Client: The target is the SWIRM domain of laf1, from Schizosaccharomyces pombe. The site is a mostly helical surface with adjoining loops, and the binder is a nanobody.

Target: LRSEWKGPPLDLSNDENRHLLHPAELQLAATLRLPCLVYLDNKRRIFAEWHNRRTQGLSFRKTDAQRASRVDVNKASRLWKAFHDEGFFDD

Starting nanobody: QWQLVESGGGLVQAGGSLRLSCTASGFTLGYYEVGWYRQTAGNEREWVAFILNLVATIYADSVKGRFTISRDNAKNTVYLQMNSLKPEDTAVYYCAAKVHGRRRSSWGQGTPVTVSS

Co-folded model of the target and the binder:
């Protein structure tokens, strides 16, 4: 289950959309072997779910991000953790 | 100092349109996640729309298809185009930005919108 993203990072230097990602996000996307647009689509999905749950007074857990995502649960968990640790889900 | 200033609110009849603006001063909106919340009397703020990474937009279900968020980086400004307004859209609208490396959102002071039936 880890073979796809366990190897070397994806080379995103020629990705048409690399300029849309902050340098730290580009490294995260490369590590998870996500093309830049796939990274952005899943960031969009996760943040929309977080905003919905925050508005309803509900917690936002890793499994909520997995459910919102269109990537495998391990990649979704890694995205959630990166955003969580940077404080994006703080009030 | 970092500030967000909202403008463009007002009184409008149902079915009408308004365009809200949010201009950042003291910082550049760059890669920041910026968007809008609104608050009606006696309720918690509810999210409306956000723009992420310059281009990626997200909307609350209640406003999809009626509201459009956009940005003008040269003016350091984010816009909320509100069409087909309903009395339920009556609220104070707040601009919010989450900056890279900060743990808290910055908030503006709000711009009131009243939609009469």
């Amino acid at each position: 289950l880890r073979s796809e993203w366990k190897g070397p990072p994806l080379d995103l230097s020629n990705d048409e959309n690399r300029h849309l990602l902050h340098p730290a996000e580009l490294q995260l996307a490369a590590t998870l072997r996500l093309p830049c647009l796939v990274y952005l689509d899943n960031k969009r999905r996760i943040f929309a779910e977080w905003h919905n749950r925050r508005t309803q007074g509900l917690s936002f857990r890793k499994t909520d991000a997995q459910r919102a995502s269109r990537v495998d649960v391990n990649k979704a968990s890694r995205l959630w953790k990166a955003f969580h640790d940077e404080g994006f889900f703080d009030d | 100092q970092w500030q967000l200033v909202e403008s463009g609110g007002g009184l409008v009849q149902a079915g009408g349109s308004l365009r809200l603006s949010c201009t950042a001063s003291g910082f550049t909106l760059g890669y920041y996640e910026v968007g809008w919340y609104r608050q009606t009397a006696g309720n918690e703020r509810e999210w409306v729309a956000f723009i992420l990474n310059l281009v990626a937009t997200i909307y609350a279900d209640s406003v999809k298809g009626r509201f459009t968020i956009s940005r003008d980086n040269a003016k350091n400004t984010v816009y909320l185009q509100m069409n087909s307004l309903k009395p339920e859209d009556t609220a104070v609208y707040y601009c919010a930005a989450k900056v890279h490396g900060r743990r808290r959102s910055s908030w503006g002071q709000g711009t009131p919108v009243t939609v009469s039936s």

Consultant: Every structure and binding effect we discuss is a computed prediction, not a measurement. Numbering runs sequentially along each chain, without an antibody scheme. Each round makes one replacement in the template, meaning the best design so far.

Client: What does G101E do in CDR3?

Consultant: It ranks about level with the template and is not kept. The glycine only grazes target Glu86, and the glutamate only grazes target His22, so neither makes a substantial contact.

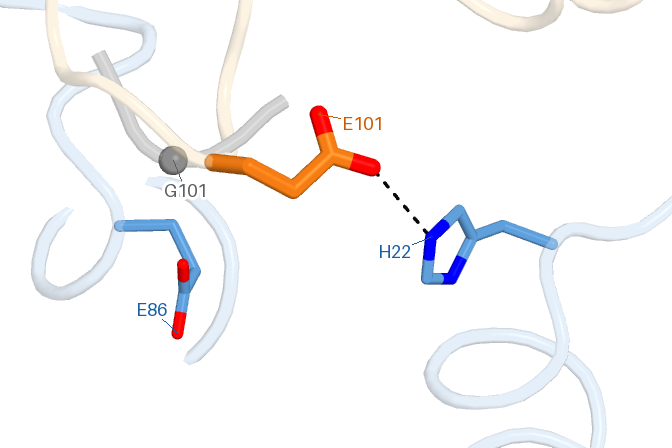
G101E is shown near target His22 and Glu86, with the old side chain gray, the new one orange and target residues blue. Each close-up shows one of several predicted models, with close polar atoms joined by dashes; the text follows the consensus of the predictions, so the two can differ.

Client: And H100Y, next door?

Consultant: The rank is essentially unchanged, so histidine stays. His100 lies against target His22 and hydrogen-bonds to it. Tyrosine gives up that bond but spreads across target His22, Ala24, Glu25, Glu86 and Phe88. The wider contact may simply offset the lost bond.

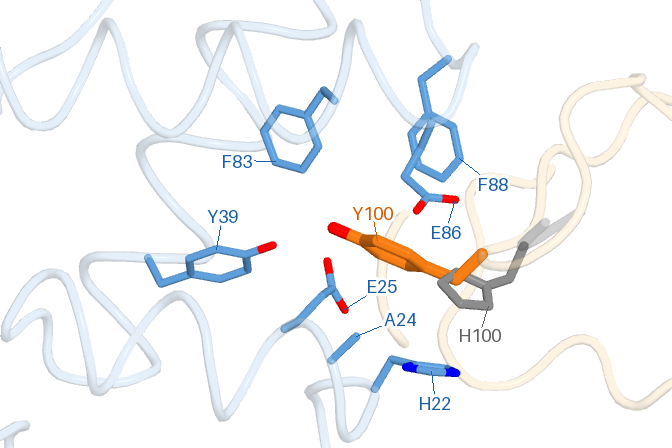
H100Y is shown with target His22, Ala24, Glu25, Glu86 and Phe88.

Client: How does L52G fare in CDR2?

Consultant: It is a far poorer predicted binder. Leu52 rests against target Lys43 and Phe47, whereas the glycine variant cannot be placed reliably on the target. Removing the side chain probably takes away a hydrophobic support and may loosen the loop.

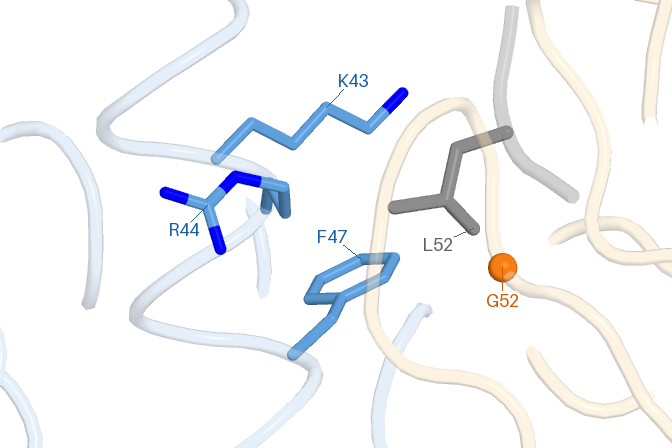
L52G is shown with target Lys43, Arg44 and Phe47.

Client: What about T57I?

Consultant: It is computed to be neutral, and the template stands. Threonine and isoleucine both merely brush target Arg44, so the extra hydrophobicity seems to have little to work on.

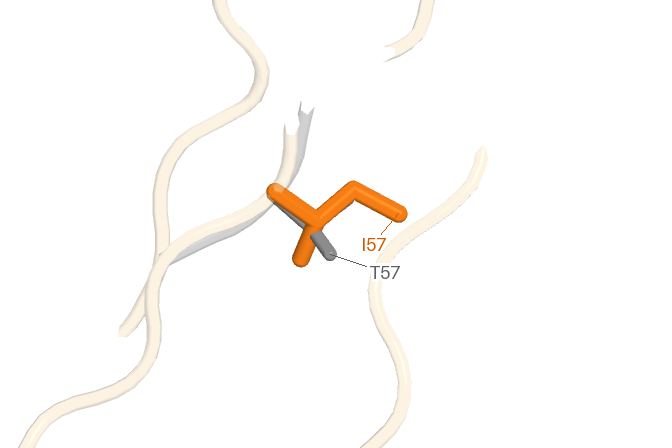
T57I is shown with no target residue near enough to draw.

Client: What happens with N53G?

Consultant: It ranks about the same and is not carried forward. Asn53 hydrogen-bonds to target Glu25, Lys43 and the Leu20 backbone, while glycine keeps just a glancing contact with Lys43. The pose shifts: binder Glu33 loses its salt bridge to that lysine, but new hydrogen bonds reach target His51, Lys43 and Gly87, which may compensate.

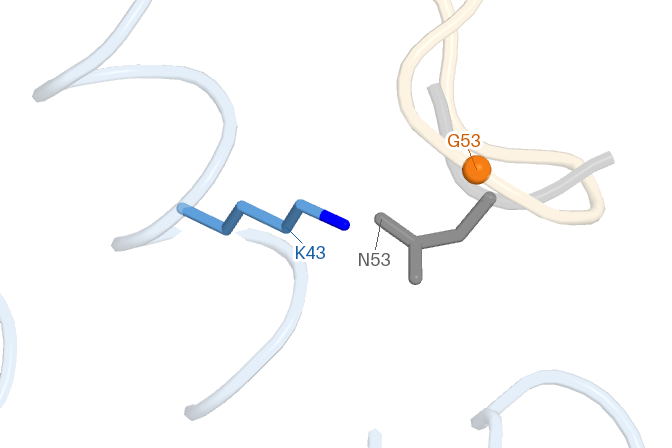
N53G is shown near target Lys43, with the old binder overlaid on the new pose.

Client: And K98V, in CDR3?

Consultant: That replacement is computed to be unfavorable. Lys98 lies along target Phe88 and hydrogen-bonds to the backbone of target Asp90. Valine makes no lasting contact, presumably because it lacks both the reach and the polar tip.

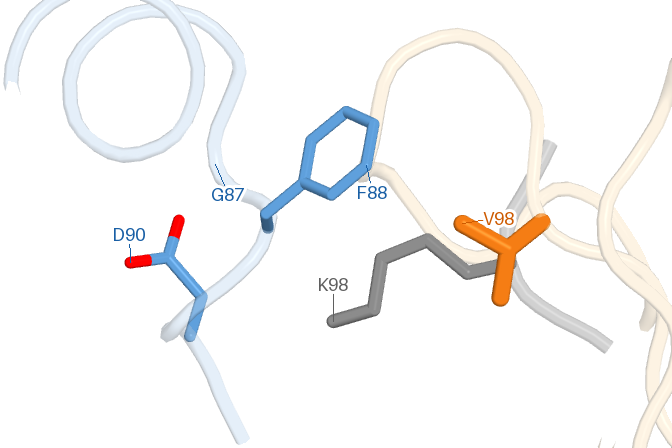
K98V is shown with target Gly87, Phe88 and Asp90.

Client: How does L52Y compare with the template?

Consultant: It ranks lower. Tyrosine retains leucine's contacts with target Lys43 and Phe47 and adds a hydrogen bond to target His51, but binder Trp47 no longer rests against target Asn52. The contacts do not clearly explain the drop, though the larger ring may disturb the surrounding fit.

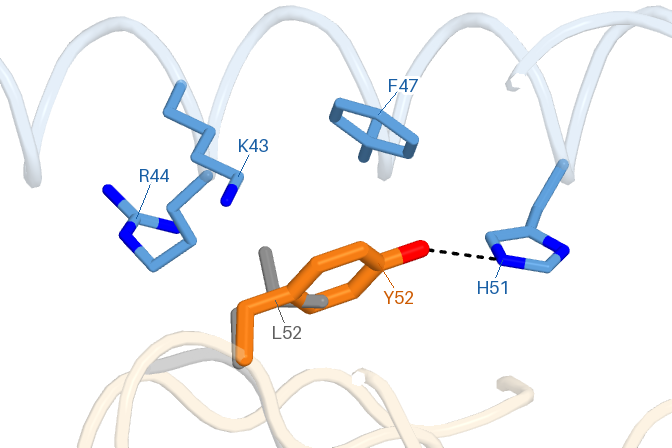
L52Y is shown with target Lys43, Arg44, Phe47 and His51.

Client: What does H100N do?

Consultant: It leaves the rank about where it was, and histidine is retained. Asparagine loses the contacts with target His22 and only skims target Glu86 and Phe88, suggesting that this template depends little on the histidine's hydrogen bond.

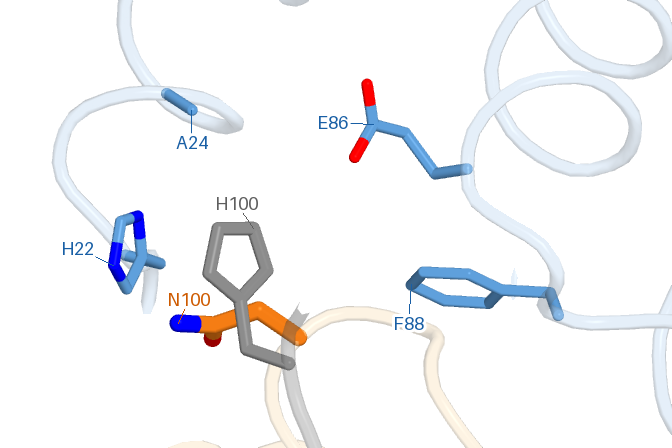
H100N is shown with target His22, Ala24, Glu86 and Phe88.

Client: And L54F, in CDR2?

Consultant: It is a better predicted binder and becomes the template. Both side chains sit against target Leu20, so no new partner accounts for the gain. The broader aromatic ring may cover that hydrophobic residue more fully.

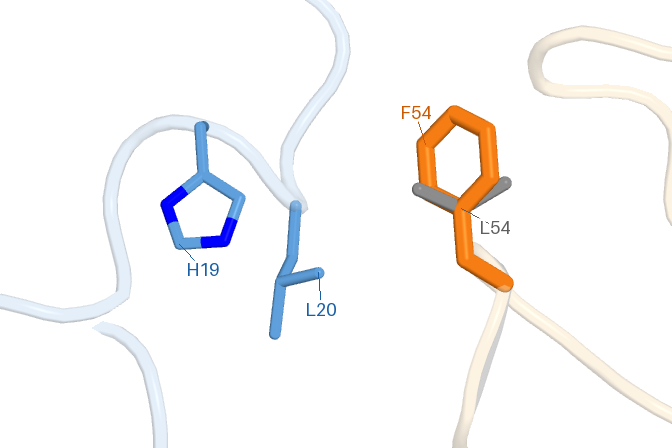
L54F is shown with target His19 and Leu20.

Client: What about Y31T, in CDR1?

Consultant: It ranks lower, so tyrosine stays. Tyr31 spans target Leu21, His22 and Pro23, whereas threonine scarcely reaches His22. A short side chain apparently cannot cover this stretch as the ring does.

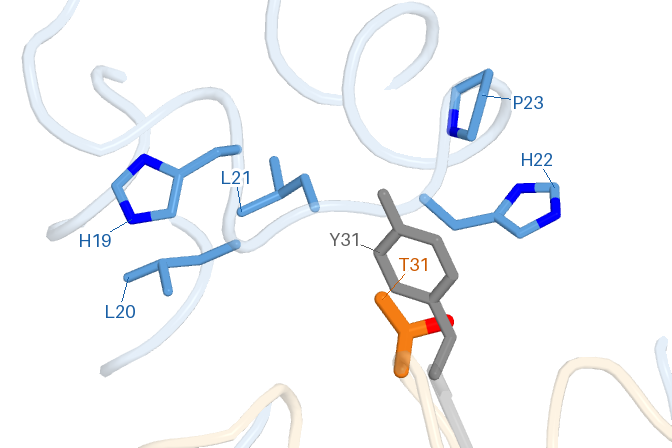
Y31T is shown with target residues His19 through Pro23.

Client: How does S105Y fare in CDR3?

Consultant: It is computed to be favorable and joins Phe54 in the template. Serine has no consistent partner, while tyrosine lightly touches target Trp50, His51 and Phe88. Binder Tyr37 also gains packing and a hydrogen bond with target His51, and binder Tyr31 meets target Leu20, so some of the benefit may be indirect.

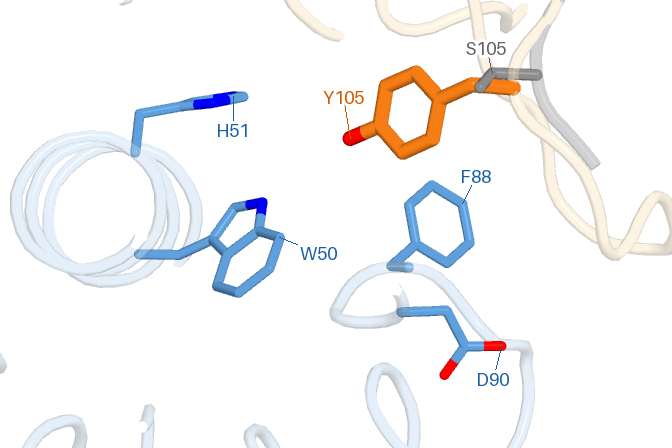
S105Y is shown with target Trp50, His51, Phe88 and Asp90.

Client: And G30D, in CDR1?

Consultant: It ranks higher and is carried forward too. Neither residue holds a contact with the target. Elsewhere, binder Arg103 settles against target Glu86, and binder Tyr31 leaves target Leu20. Aspartate might restrain the loop, but the contacts offer no direct explanation.

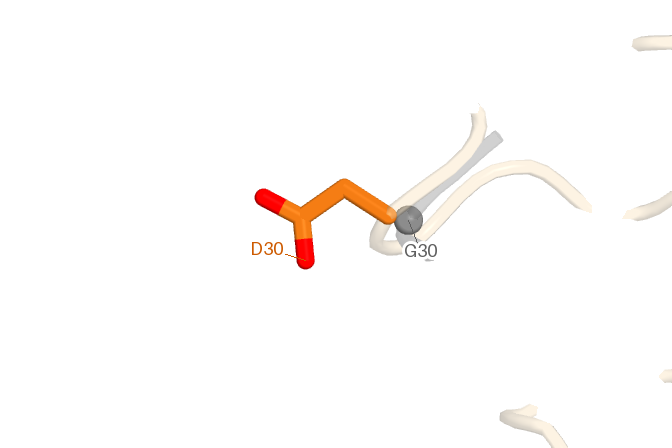
G30D is shown with no target residue near enough to draw.

Client: What does R103L do in CDR3?

Consultant: It is computed to be strongly unfavorable. Arg103 forms a salt bridge with target Asp90, hydrogen-bonds to the backbone of target Asp85 and lies across Glu86 and Gly87 between them. Leucine keeps only the Gly87 contact. This acidic stretch appears to suit a long, positively charged hydrogen-bond donor.

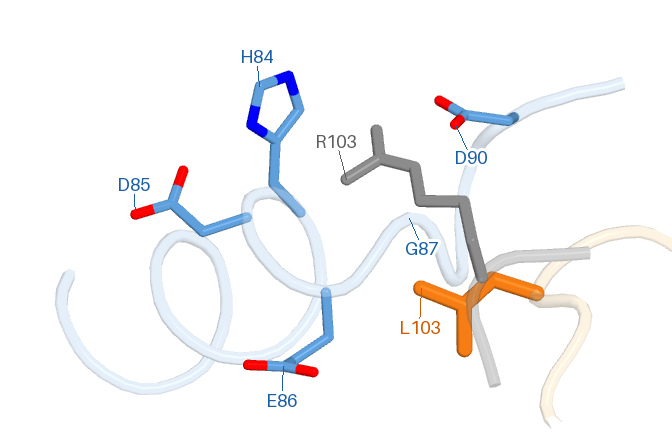
R103L is shown with target Asp85, Glu86, Gly87 and Asp90.

Client: What happens with N53I?

Consultant: It ranks far lower. Isoleucine loses the asparagine's hydrogen bonds, making only faint contact with target Glu25 and Lys43, and binder Trp47 loses contacts with target Asn52 and Thr55. Since glycine is tolerated in the earlier template, lost bonds are probably not the whole cause. A branched, nonpolar group may fit badly beside these charges while preventing the adjustment that glycine allows.

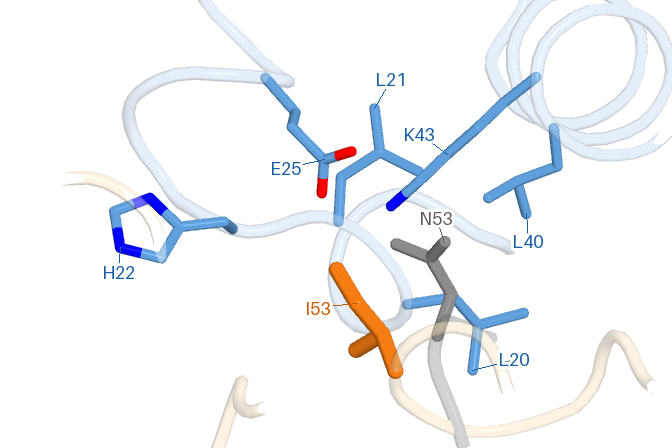
N53I is shown with target Leu20, Glu25, Leu40 and Lys43.

Client: And H100Q?

Consultant: It is a poorer predicted binder. In this template, His100 nestles among target His22, Glu25, Phe83 and Phe88. Glutamine hydrogen-bonds to His22 but loses Glu25 and Phe83, and the salt bridge from binder Glu33 to target Lys43 disappears. Those losses may explain the result. Tyrosine and asparagine are neutral in the earlier template, so it does not establish a need for histidine.

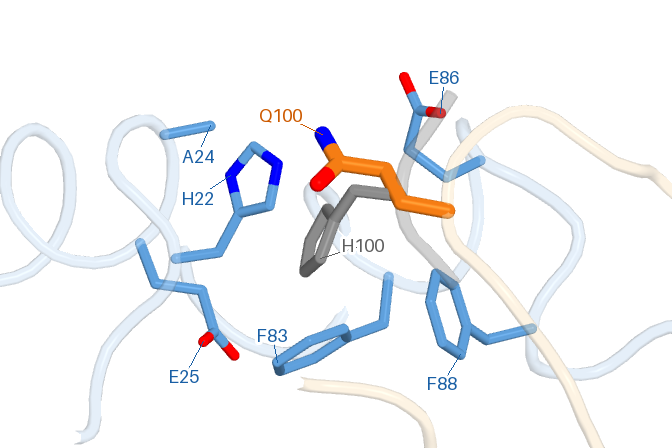
H100Q is shown with target His22, Glu25, Phe83 and Phe88.

Client: How does R103Y fare?

Consultant: It ranks lower, and arginine stays. Tyrosine finds no stable partner, giving up the salt bridge to target Asp90 and the neighboring contacts. Binder Lys98 switches its hydrogen bonding from the backbone of target Glu86 to those of Gly87 and Asp90, perhaps cushioning the loss. As with leucine, an uncharged side chain seems a poor match here.

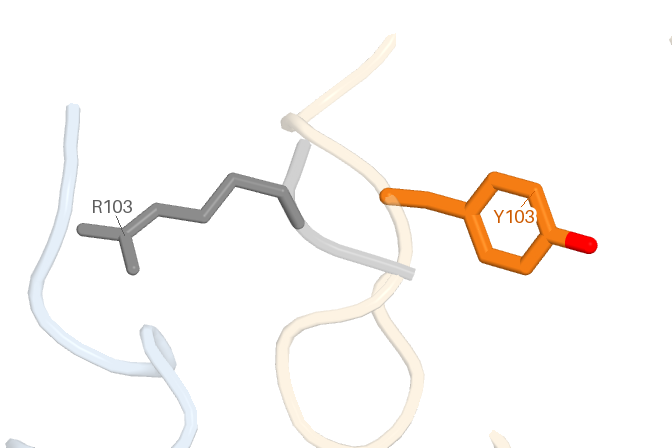
R103Y is shown with the old binder overlaid on the new pose and no target residue near enough to draw.

Client: Which design is best overall?

Consultant: The one carrying G30D/L54F/S105Y, a far better predicted binder than the start, with a confidently modelled interface. In it, binder Tyr105 rests on target Phe88 and hydrogen-bonds to its backbone.

Final nanobody: QWQLVESGGGLVQAGGSLRLSCTASGFTLDYYEVGWYRQTAGNEREWVAFILNFVATIYADSVKGRFTISRDNAKNTVYLQMNSLKPEDTAVYYCAAKVHGRRRYSWGQGTPVTVSS

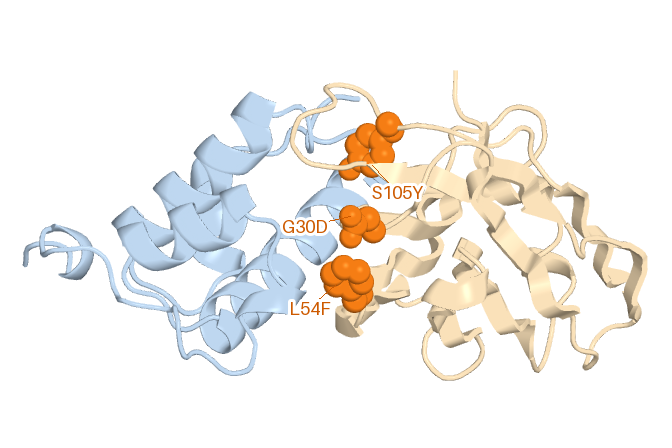
The whole complex is shown with the target pale blue, the binder pale orange and side chains that differ from the start as orange spheres.

Client: So what does this target want from a binder?

Consultant: In CDR2, the predictions favor a medium-sized hydrophobic Leu52 against target Lys43 and Phe47, an aromatic Phe54 over target Leu20, and a small polar Asn53 beside target Glu25, with glycine tolerated there. In CDR1, they favor the Tyr31 ring across target Leu21 to Pro23, along with Asp30, whose role is unclear.

In CDR3, they favor long, positive Lys98 and Arg103 along target Asp85 to Asp90, with an aromatic Tyr105 nearby. Framework Tyr37 and Trp47 also engage the target helix around His51, although no round tests them.

They argue against glycine or tyrosine at binder position 52, branched hydrophobic bulk at 53, a short side chain at 31, uncharged replacements at 98 or 103, and glutamine at 100. An added contact or hydrogen bond does not by itself make a better predicted binder.